The target is the nucleoid-associated protein HY723_00270 from a Chloroflexota bacterium.

Target sequence: MGMNRDMMARLQQMQERALKAQADLAEQVVEGTAGGGAVAIAITGGLAVKWLKIDAEVVDPGDVEMLEDLVTAALNEALQKVQELQTQQIAGLAGQFGLNLPR

Starting antibody Fv, numbered sequentially along each chain (H: marks heavy-chain residues, L: light-chain residues, and target residues have no prefix): VH: EVKLLESGPGLVAPSESLSITCTISGFSVTSNRVSWIRQPPGKGLEWLGVIWTNGFTSFNSLFKSRLSITRDNSKSQVFLEMDSLQTDDTAMYYCAKVEGPPGMQYWGQGTSVTVSS VL: EIVMTQSPKFMSTSIGDRVNITCKATQNVHPFLTWYQQKPGQSPQALIFLASKRFTGVPARFTGSGSGTDFTLTINNVKSEDLADYFCLQLFRTQQTFGSGTKLEIK

Co-folded model of the target and the binder:
């Protein structure tokens, strides 16, 4: 016999809202920085890199470790912001369907 | 000429919320970051958070759950809100323009906030 | 969190003296350290950035040195107007942290 029509409609509505939320997340851009903005990176909620900017003042052939640390710090910050956006998106969907997110 | 001016409530009761306005001239809030800093009486400086050129915010982890930073670009204003005030939130509150690697060169004069029953 | 430990907490000196104020970070912050001066009743004023570069208008008697975790602000030929609190700030991370401060008194 399968699912009734009301259950099928509810499942389709949940799928449509989840797909829209994922598409909206992929359009959002966050930035991470280090060194007071000497390195900045922008990524999307879908984890695509939009751009990376490096201030020439911090590019020193005698200290590549500093540049590596700056880029790593900026990228990790941007990734943390994406995780925060993803968490907020999931919480919003759960609220729309009366679900509580696990801690 | 870069100027920042804080305006706040002065006196706030414990458990209430704080709202401070930073009014800015001489630069655009969409081209420069603005930070918030506070200084309890007789103590050092505490960095609270920053609003980025695209409107995203970052906060000191010790205060993150209680802070909000927003802006109104058309009025050249940045807002700090802090919830659930306690007496140890009594401080001078500053906003500052972030200059990239130099950090915060231009500061407001600060606004005094006292949290007292 | 990167903790900045500043010393000394208090220093009493005479006009003409040379003073050193130190700042130690718990992690490598490279040269991303800024020094501030705060005179009584005023907001902080920036002195040194990138550990050793003076902001425009800062007298040459203020110098900064160090990189990584150990930093020093040196005030040569102390003047009466140098009576202030001094703070370091690391800005390698977005969550910025200040040193606890050094109060400089003039005898």
């Amino acid at each position: 016999m399968g699912m009734n029509r009301d259950m099928m409609a509810r499942l389709q509505q949940m799928q449509e809202r989840a797909l829209k939320a994922q598409a909206d997340l992929a359009e959002q851009v966050v930035e991470g920085t280090a060194g007071g903005g000497a390195v900045a990176i922008a990524i999307t909620g879908g984890l695509a890199v939009k751009w990376l900017k490096i201030d020439a003042e911090v590019v020193d052939p005698g200290d590549v470790e500093m540049l590596e640390d700056l880029v790593t710090a900026a990228l990790n910050e941007a990734l943390q912001k994406v995780q925060e956006l993803q968490t907020q998106q999931i919480a919003g969907l759960a609220g729309q369907f009366g679900l509580n997110l696990p801690r | 000429e870069v100027k920042l001016l804080e305006s706040g409530p002065g006196l706030v009761a414990p458990s209430e919320s704080l709202s401070i306005t930073c009014t800015i001239s001489g630069f655009s809030v969409t081209s420069n970051r603005v930070s918030w800093i506070r200084q309890p009486p007789g103590k050092g400086l505490e960095w609270l958070g920053v609003i980025w050129t695209n409107g995203f915010t970052s906060f000191n982890s010790l205060f993150k759950s209680r802070l909000s930073i927003t802006r109104d670009n058309s009025k050249s204003q940045v807002f700090l809100e802090m919830d659930s005030l306690q007496t140890d939130d009594t401080a001078m509150y500053y906003c500052a323009k972030v200059e990239g690697p130099p950090g915060m060169q231009y500061w407001g004069q600060g606004t005094s906030v006292t949290v007292s029953s | 969190e990167i903790v900045m430990t500043q010393s000394p907490k208090f220093m009493s000196t005479s006009i003409g003296d040379r003073v050193n104020i130190t700042c130690k970070a718990t992690q490598n912050v490279h040269p991303f350290l800024t020094w501030y001066q705060q005179k009584p009743g005023q907001s902080p004023q920036a002195l040194i950035f990138l550990a050793s570069k003076r902001f425009t208008g800062v007298p040459a008697r203020f110098t900064g040195s160090g990189s990584g975790t150990d930093f020093t602000l040196t005030i040569n030929n102390v003047k009466s107007e140098d009576l202030a609190d001094y703070f370091c700030l690391q800005l390698f991370r977005t969550q910025q942290t200040f040193g606890s401060g050094t109060k400089l008194e003039i005898k």

All structures here are computed, and each effect comes from comparing predicted interfaces rather than from measurement.

The first mutant changes F to L at position L:32, in CDR-L1, where the ring rests against target G35, V58, M66 and L70. Predicted affinity falls, and the starting design remains the current lead. No reliable binding pose emerges, so contacts cannot explain the loss.

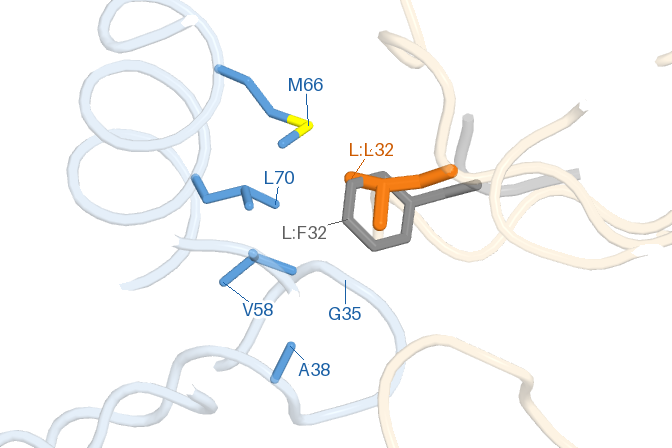
F to L at position L:32 beside G35, V58, M66 and L70, with the old side chain gray, the new one orange and target residues blue. Throughout, dashed lines are the polar contacts of just the one model drawn; the text goes by what most predictions agree on, which may be fewer bonds.

The same ring, between G35, V58, M66 and L70, takes on a hydroxyl with F to Y at position L:32. Predicted affinity falls sharply. The complex cannot be modelled with confidence, though a polar group would plausibly be costly to bury in this greasy patch.

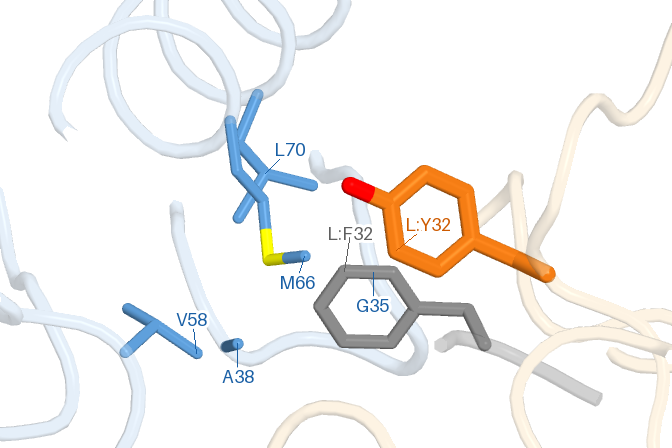
F to Y at position L:32, with target G35, V58, M66 and L70.

In CDR-H3, V to L at position H:98 replaces a residue with no consistent target contact. Predicted affinity rises, and this mutant becomes the current lead. H:L98 only grazes G36, but H:W52 now packs against G36 and H:P101 against E57, while H:R33 loses its hydrogen bond to the G36 backbone. The benefit is probably indirect, with the longer side chain adjusting how neighbouring loops sit.

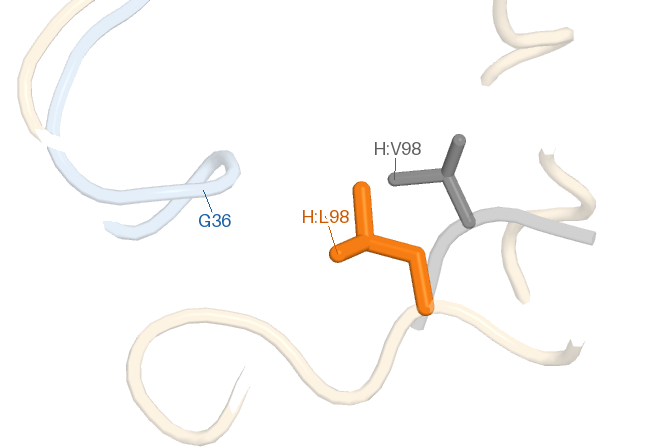
V to L at position H:98, near target G36.

The next mutant pairs F to K at position L:32 with F to Y at position L:92. L:F32 covers G35, V58, M66 and L70, while L:F92, in CDR-L3, lies against D69, L70 and A73 and forms a backbone hydrogen bond with G35. There is a large fall in predicted affinity, and neither substitution is kept. No trustworthy pose results. A lysine charge in the hydrophobic patch is a likely cause, but the tyrosine may contribute.

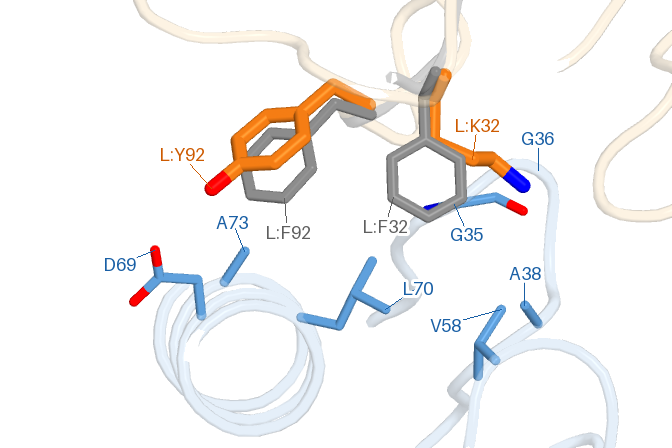
F to K at position L:32 and F to Y at position L:92, laid onto the earlier design's pose near target G35, V58, D69, L70 and A73.

Three substitutions come together: P to A at position H:101, N to A at position L:28 and F to W at position L:92. The CDR-H3 proline touches A38 and E57, the CDR-L1 asparagine brushes D69, and the phenylalanine lies along the helix bearing D69, L70 and A73. Predicted affinity falls, so the current lead stands. H:A101 hydrogen-bonds through its backbone to G35 and E57, L:A28 makes no stable contact, and L:W92 keeps the old ring's partners. However, L:H30 loses its hold on M66 and D69. The bulkier tryptophan or the missing asparagine may disturb CDR-L1.

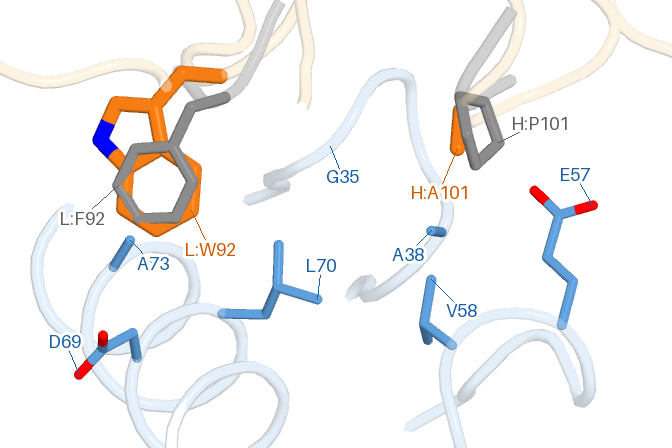
F to W at position L:92 and P to A at position H:101, with target G35, A38, E57, D69, L70 and A73.

Another mutant combines P to K at position H:101, beside A38 and E57, with F to M at position L:92, against D69, L70 and A73. It is set aside because predicted affinity falls. The lysine finds no lasting partner, and the methionine keeps the G35 backbone bond but misses A73. H:W52 shifts from G36 and G37 toward E31 and G32, and H:N54 loses its bond to E31. Either substitution could be unsettling the fit around the target's glycine loop.

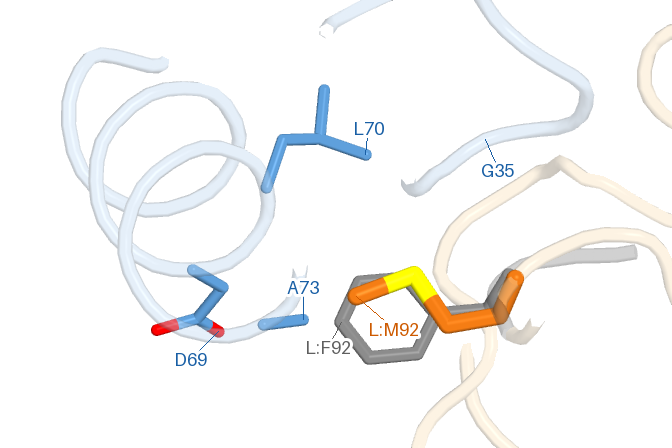
F to M at position L:92, with target G35, D69, L70 and A73.

G to S at position H:100 adds a side chain where CDR-H3 skims G35 and G36. Predicted affinity falls, and the glycine stays. The serine hydrogen-bonds to D55, and H:R33 and H:P102 gain contacts with the glycine loop, but H:P101 stops packing on A38 and L:L91 on G36. In this setting the lost packing may outweigh the gains.

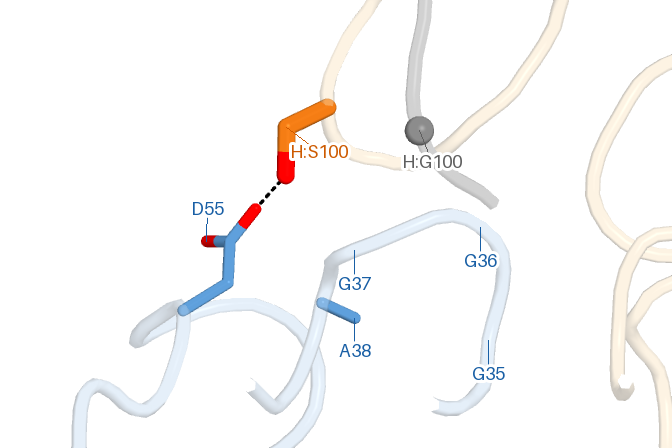
G to S at position H:100, with target G35 to A38 and D55.

F to L at position L:32 returns, now alongside H:L98, again replacing the ring that meets G35, V58, M66 and L70. Predicted affinity is about unchanged, and the current lead keeps its phenylalanine. The leucine retains all those partners except V58, while H:L98 settles against G36 and L:H30 reaches E65. Since this substitution is harmful in the starting design, H:L98 appears to make the smaller side chain tolerable.

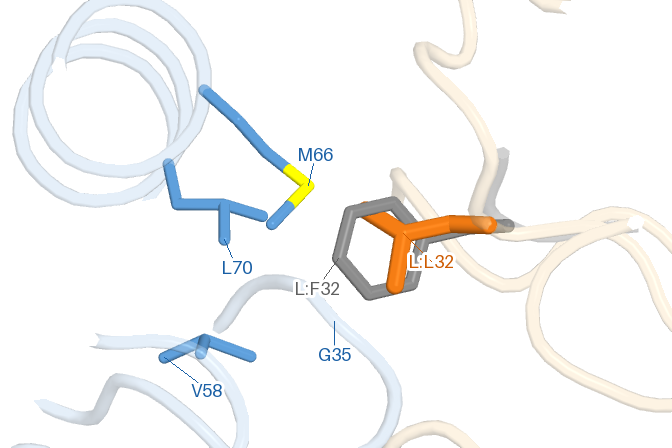
F to L at position L:32, among target G35, V58, M66 and L70.

Next, R to H at position H:33 accompanies P to A at position H:101. In the current lead, the CDR-H1 arginine packs on G37, bonds to its backbone and forms a salt bridge with D55, while the proline touches A38 and E57. Predicted affinity rises, and both substitutions are carried forward. H:H33 makes only glancing contact with G36, whereas H:A101 forms a backbone-to-backbone hydrogen bond with G35. Unlike proline, alanine has an amide hydrogen to offer, which may suit the exposed glycine backbone. It also appears in an earlier losing combination, however, and neither substitution is tested alone.

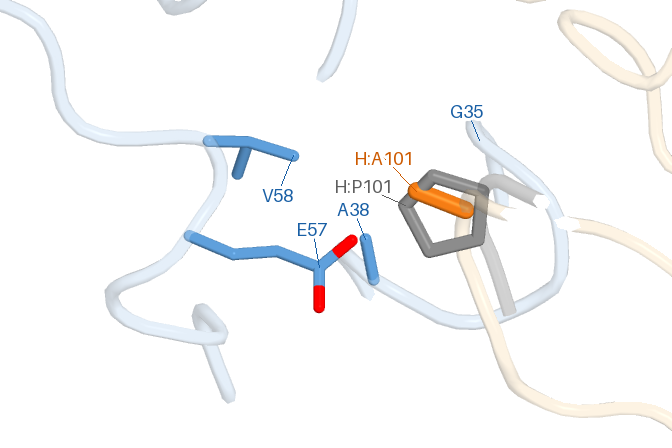
P to A at position H:101, with target G35, A38, E57 and V58.

The following mutant carries N to T at position H:54, S to D at position H:58 and L to V at position L:33. In CDR-H2, the asparagine hydrogen-bonds to E31 and the serine just reaches K81; the CDR-L1 leucine has no regular target contact. A rise in predicted affinity makes this the current lead. H:T54 keeps the E31 bond and adds packing against E31 and W51. H:D58 forms a salt bridge with K81, although it sits near the like charge of E77, and L:V33 stays out of the interface. The CDR-H2 contacts offer a plausible explanation, but the three contributions cannot be separated.

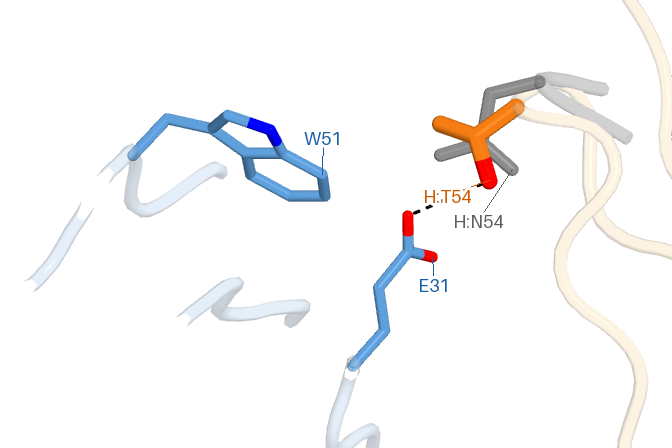
N to T at position H:54, with target E31 and W51.

F to L at position L:49 alters a framework residue that lightly touches E57. Predicted affinity holds steady, and the substitution is not kept. The leucine has no persistent contact, suggesting that the ring adds little at this edge.

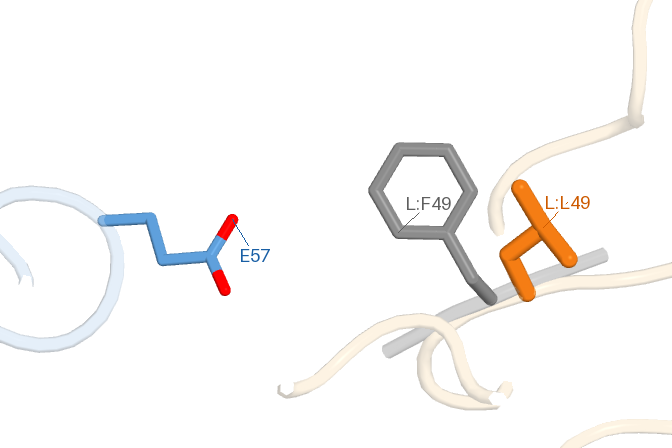
F to L at position L:49, near target E57.

A to Y at position H:101 puts a large ring on the residue whose backbone bonds to G35. With predicted affinity essentially level, the alanine stays. The tyrosine lies against D55 and E57 but lacks the G35 bond, so one interaction may simply replace another.

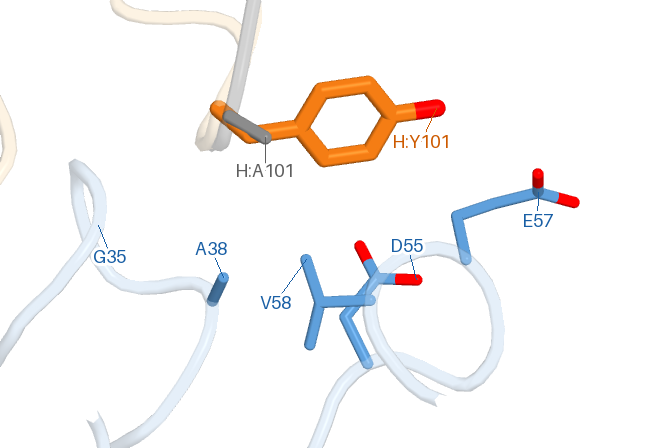
A to Y at position H:101, with target G35, D55 and E57.

H to S at position H:33 is paired with F to L at position H:56. The histidine grazes G36, and the CDR-H2 phenylalanine covers V30, E31 and K81. Predicted affinity hardly moves, leaving the current lead in place. The serine has no stable partner, and the leucine holds V30 and E31 without K81. Neither ring seems essential.

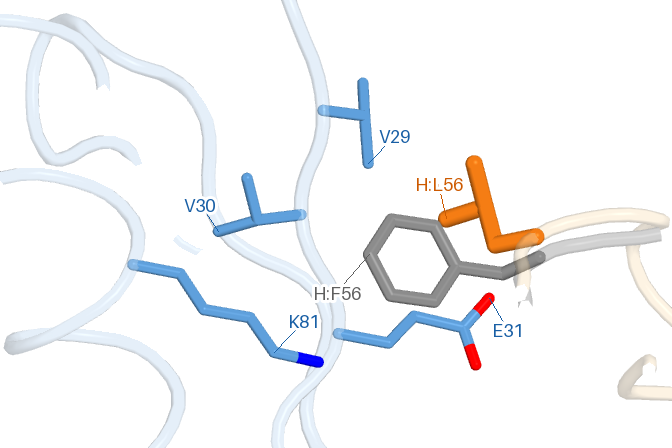
F to L at position H:56, with target V29, V30, E31 and K81.

One mutant brings together W to S at position H:52, G to Y at position H:100 and F to N at position L:92. The CDR-H2 tryptophan lies over T33, G36 and G37, the glycine skims G35 and G36, and the phenylalanine meets D69, L70 and A73. Predicted affinity falls steeply, and all three are discarded. H:S52 bonds to E31 and H:Y100 packs against G35, A38 and V58, but L:N92 keeps only its backbone bond, and H:A101 loses its own bond to G35. Removing two broad aromatic surfaces probably costs more than the new contacts return, though the tyrosine may also share the blame.

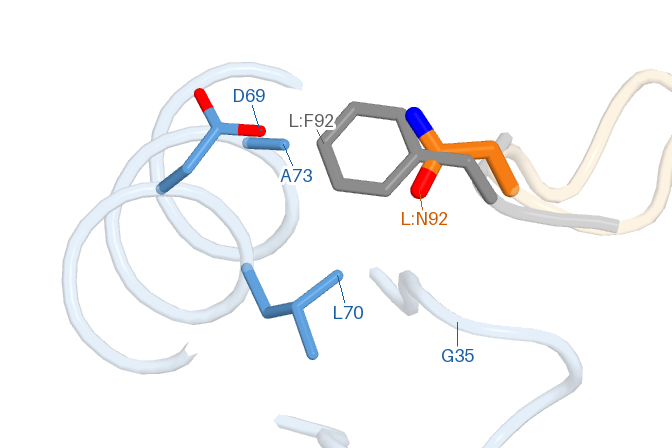
F to N at position L:92, with target G35, D69, L70 and A73.

G to S at position H:100 recurs on the current lead, where the glycine still sits lightly against G35 and G36. This time predicted affinity shows no real change, and the serine is not adopted. It packs against A38 while the bond from H:A101 to G35 disappears, perhaps an even trade. Its effect seems to depend on the surrounding residues.

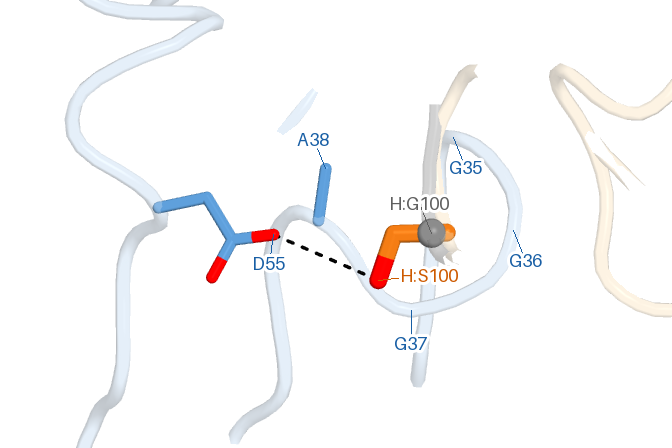
G to S at position H:100, beside target G35 to A38 and D55.

P to K at position H:102 places a positive charge where CDR-H3 just reaches E57. Predicted affinity stays about the same, and the proline is retained. The lysine also only brushes E57 and forms no salt bridge, which may be why the charge brings no benefit.

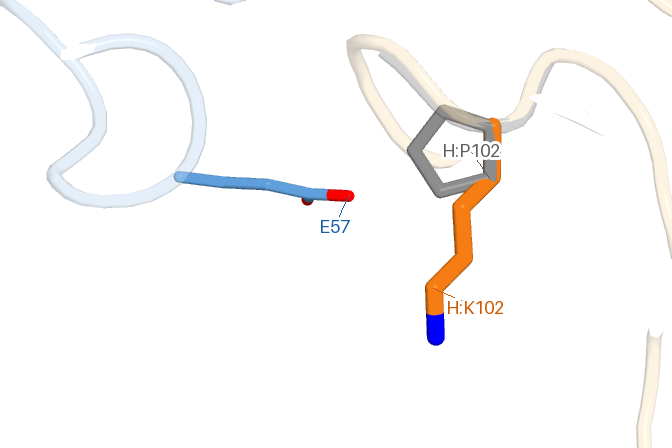
P to K at position H:102, near target E57.

The best design has a predicted affinity far above that of the start, and its interface is modelled with confidence. It carries R to H at position H:33, N to T at position H:54, S to D at position H:58, V to L at position H:98, P to A at position H:101 and L to V at position L:33.

Final sequence: VH: EVKLLESGPGLVAPSESLSITCTISGFSVTSNHVSWIRQPPGKGLEWLGVIWTTGFTDFNSLFKSRLSITRDNSKSQVFLEMDSLQTDDTAMYYCAKLEGAPGMQYWGQGTSVTVSS VL: EIVMTQSPKFMSTSIGDRVNITCKATQNVHPFVTWYQQKPGQSPQALIFLASKRFTGVPARFTGSGSGTDFTLTINNVKSEDLADYFCLQLFRTQQTFGSGTKLEIK

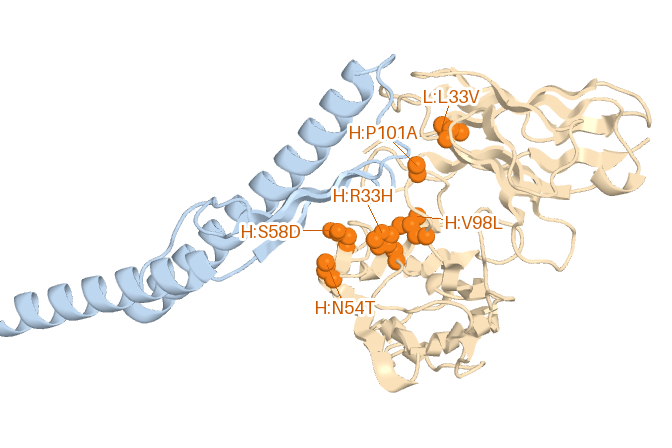
The final complex, with the target pale blue, the binder pale orange and side chains that differ from the start shown as orange spheres.

The predictions favor a binder that surrounds the target's G35 to G37 loop with backbone hydrogen bonds, here from L:L91, L:F92 and H:A101, and covers it with a broad ring at H:52. The neighbouring hydrophobic surface is best served by phenylalanine at L:32, against V58, M66 and L70, and at L:92, against L70 and A73. Polar side chains at L:30 and L:94 supply hydrogen bonds to D69 and E77.

Leucine at H:98 is the one gain isolated by a single substitution. Histidine at H:33 is favored together with alanine at H:101. Threonine at H:54, facing E31 and W51, is favored together with aspartate at H:58, facing K81, and valine at L:33. Positions H:33, H:56, H:101, H:102 and L:49 tolerate some variation.

The predictions argue against polar or charged groups at L:32, and side chains at H:100 bring no gain. Every mutant that replaces L:F92 or H:W52 also fares worse, so both are best retained, although they are only ever changed in combination with other substitutions.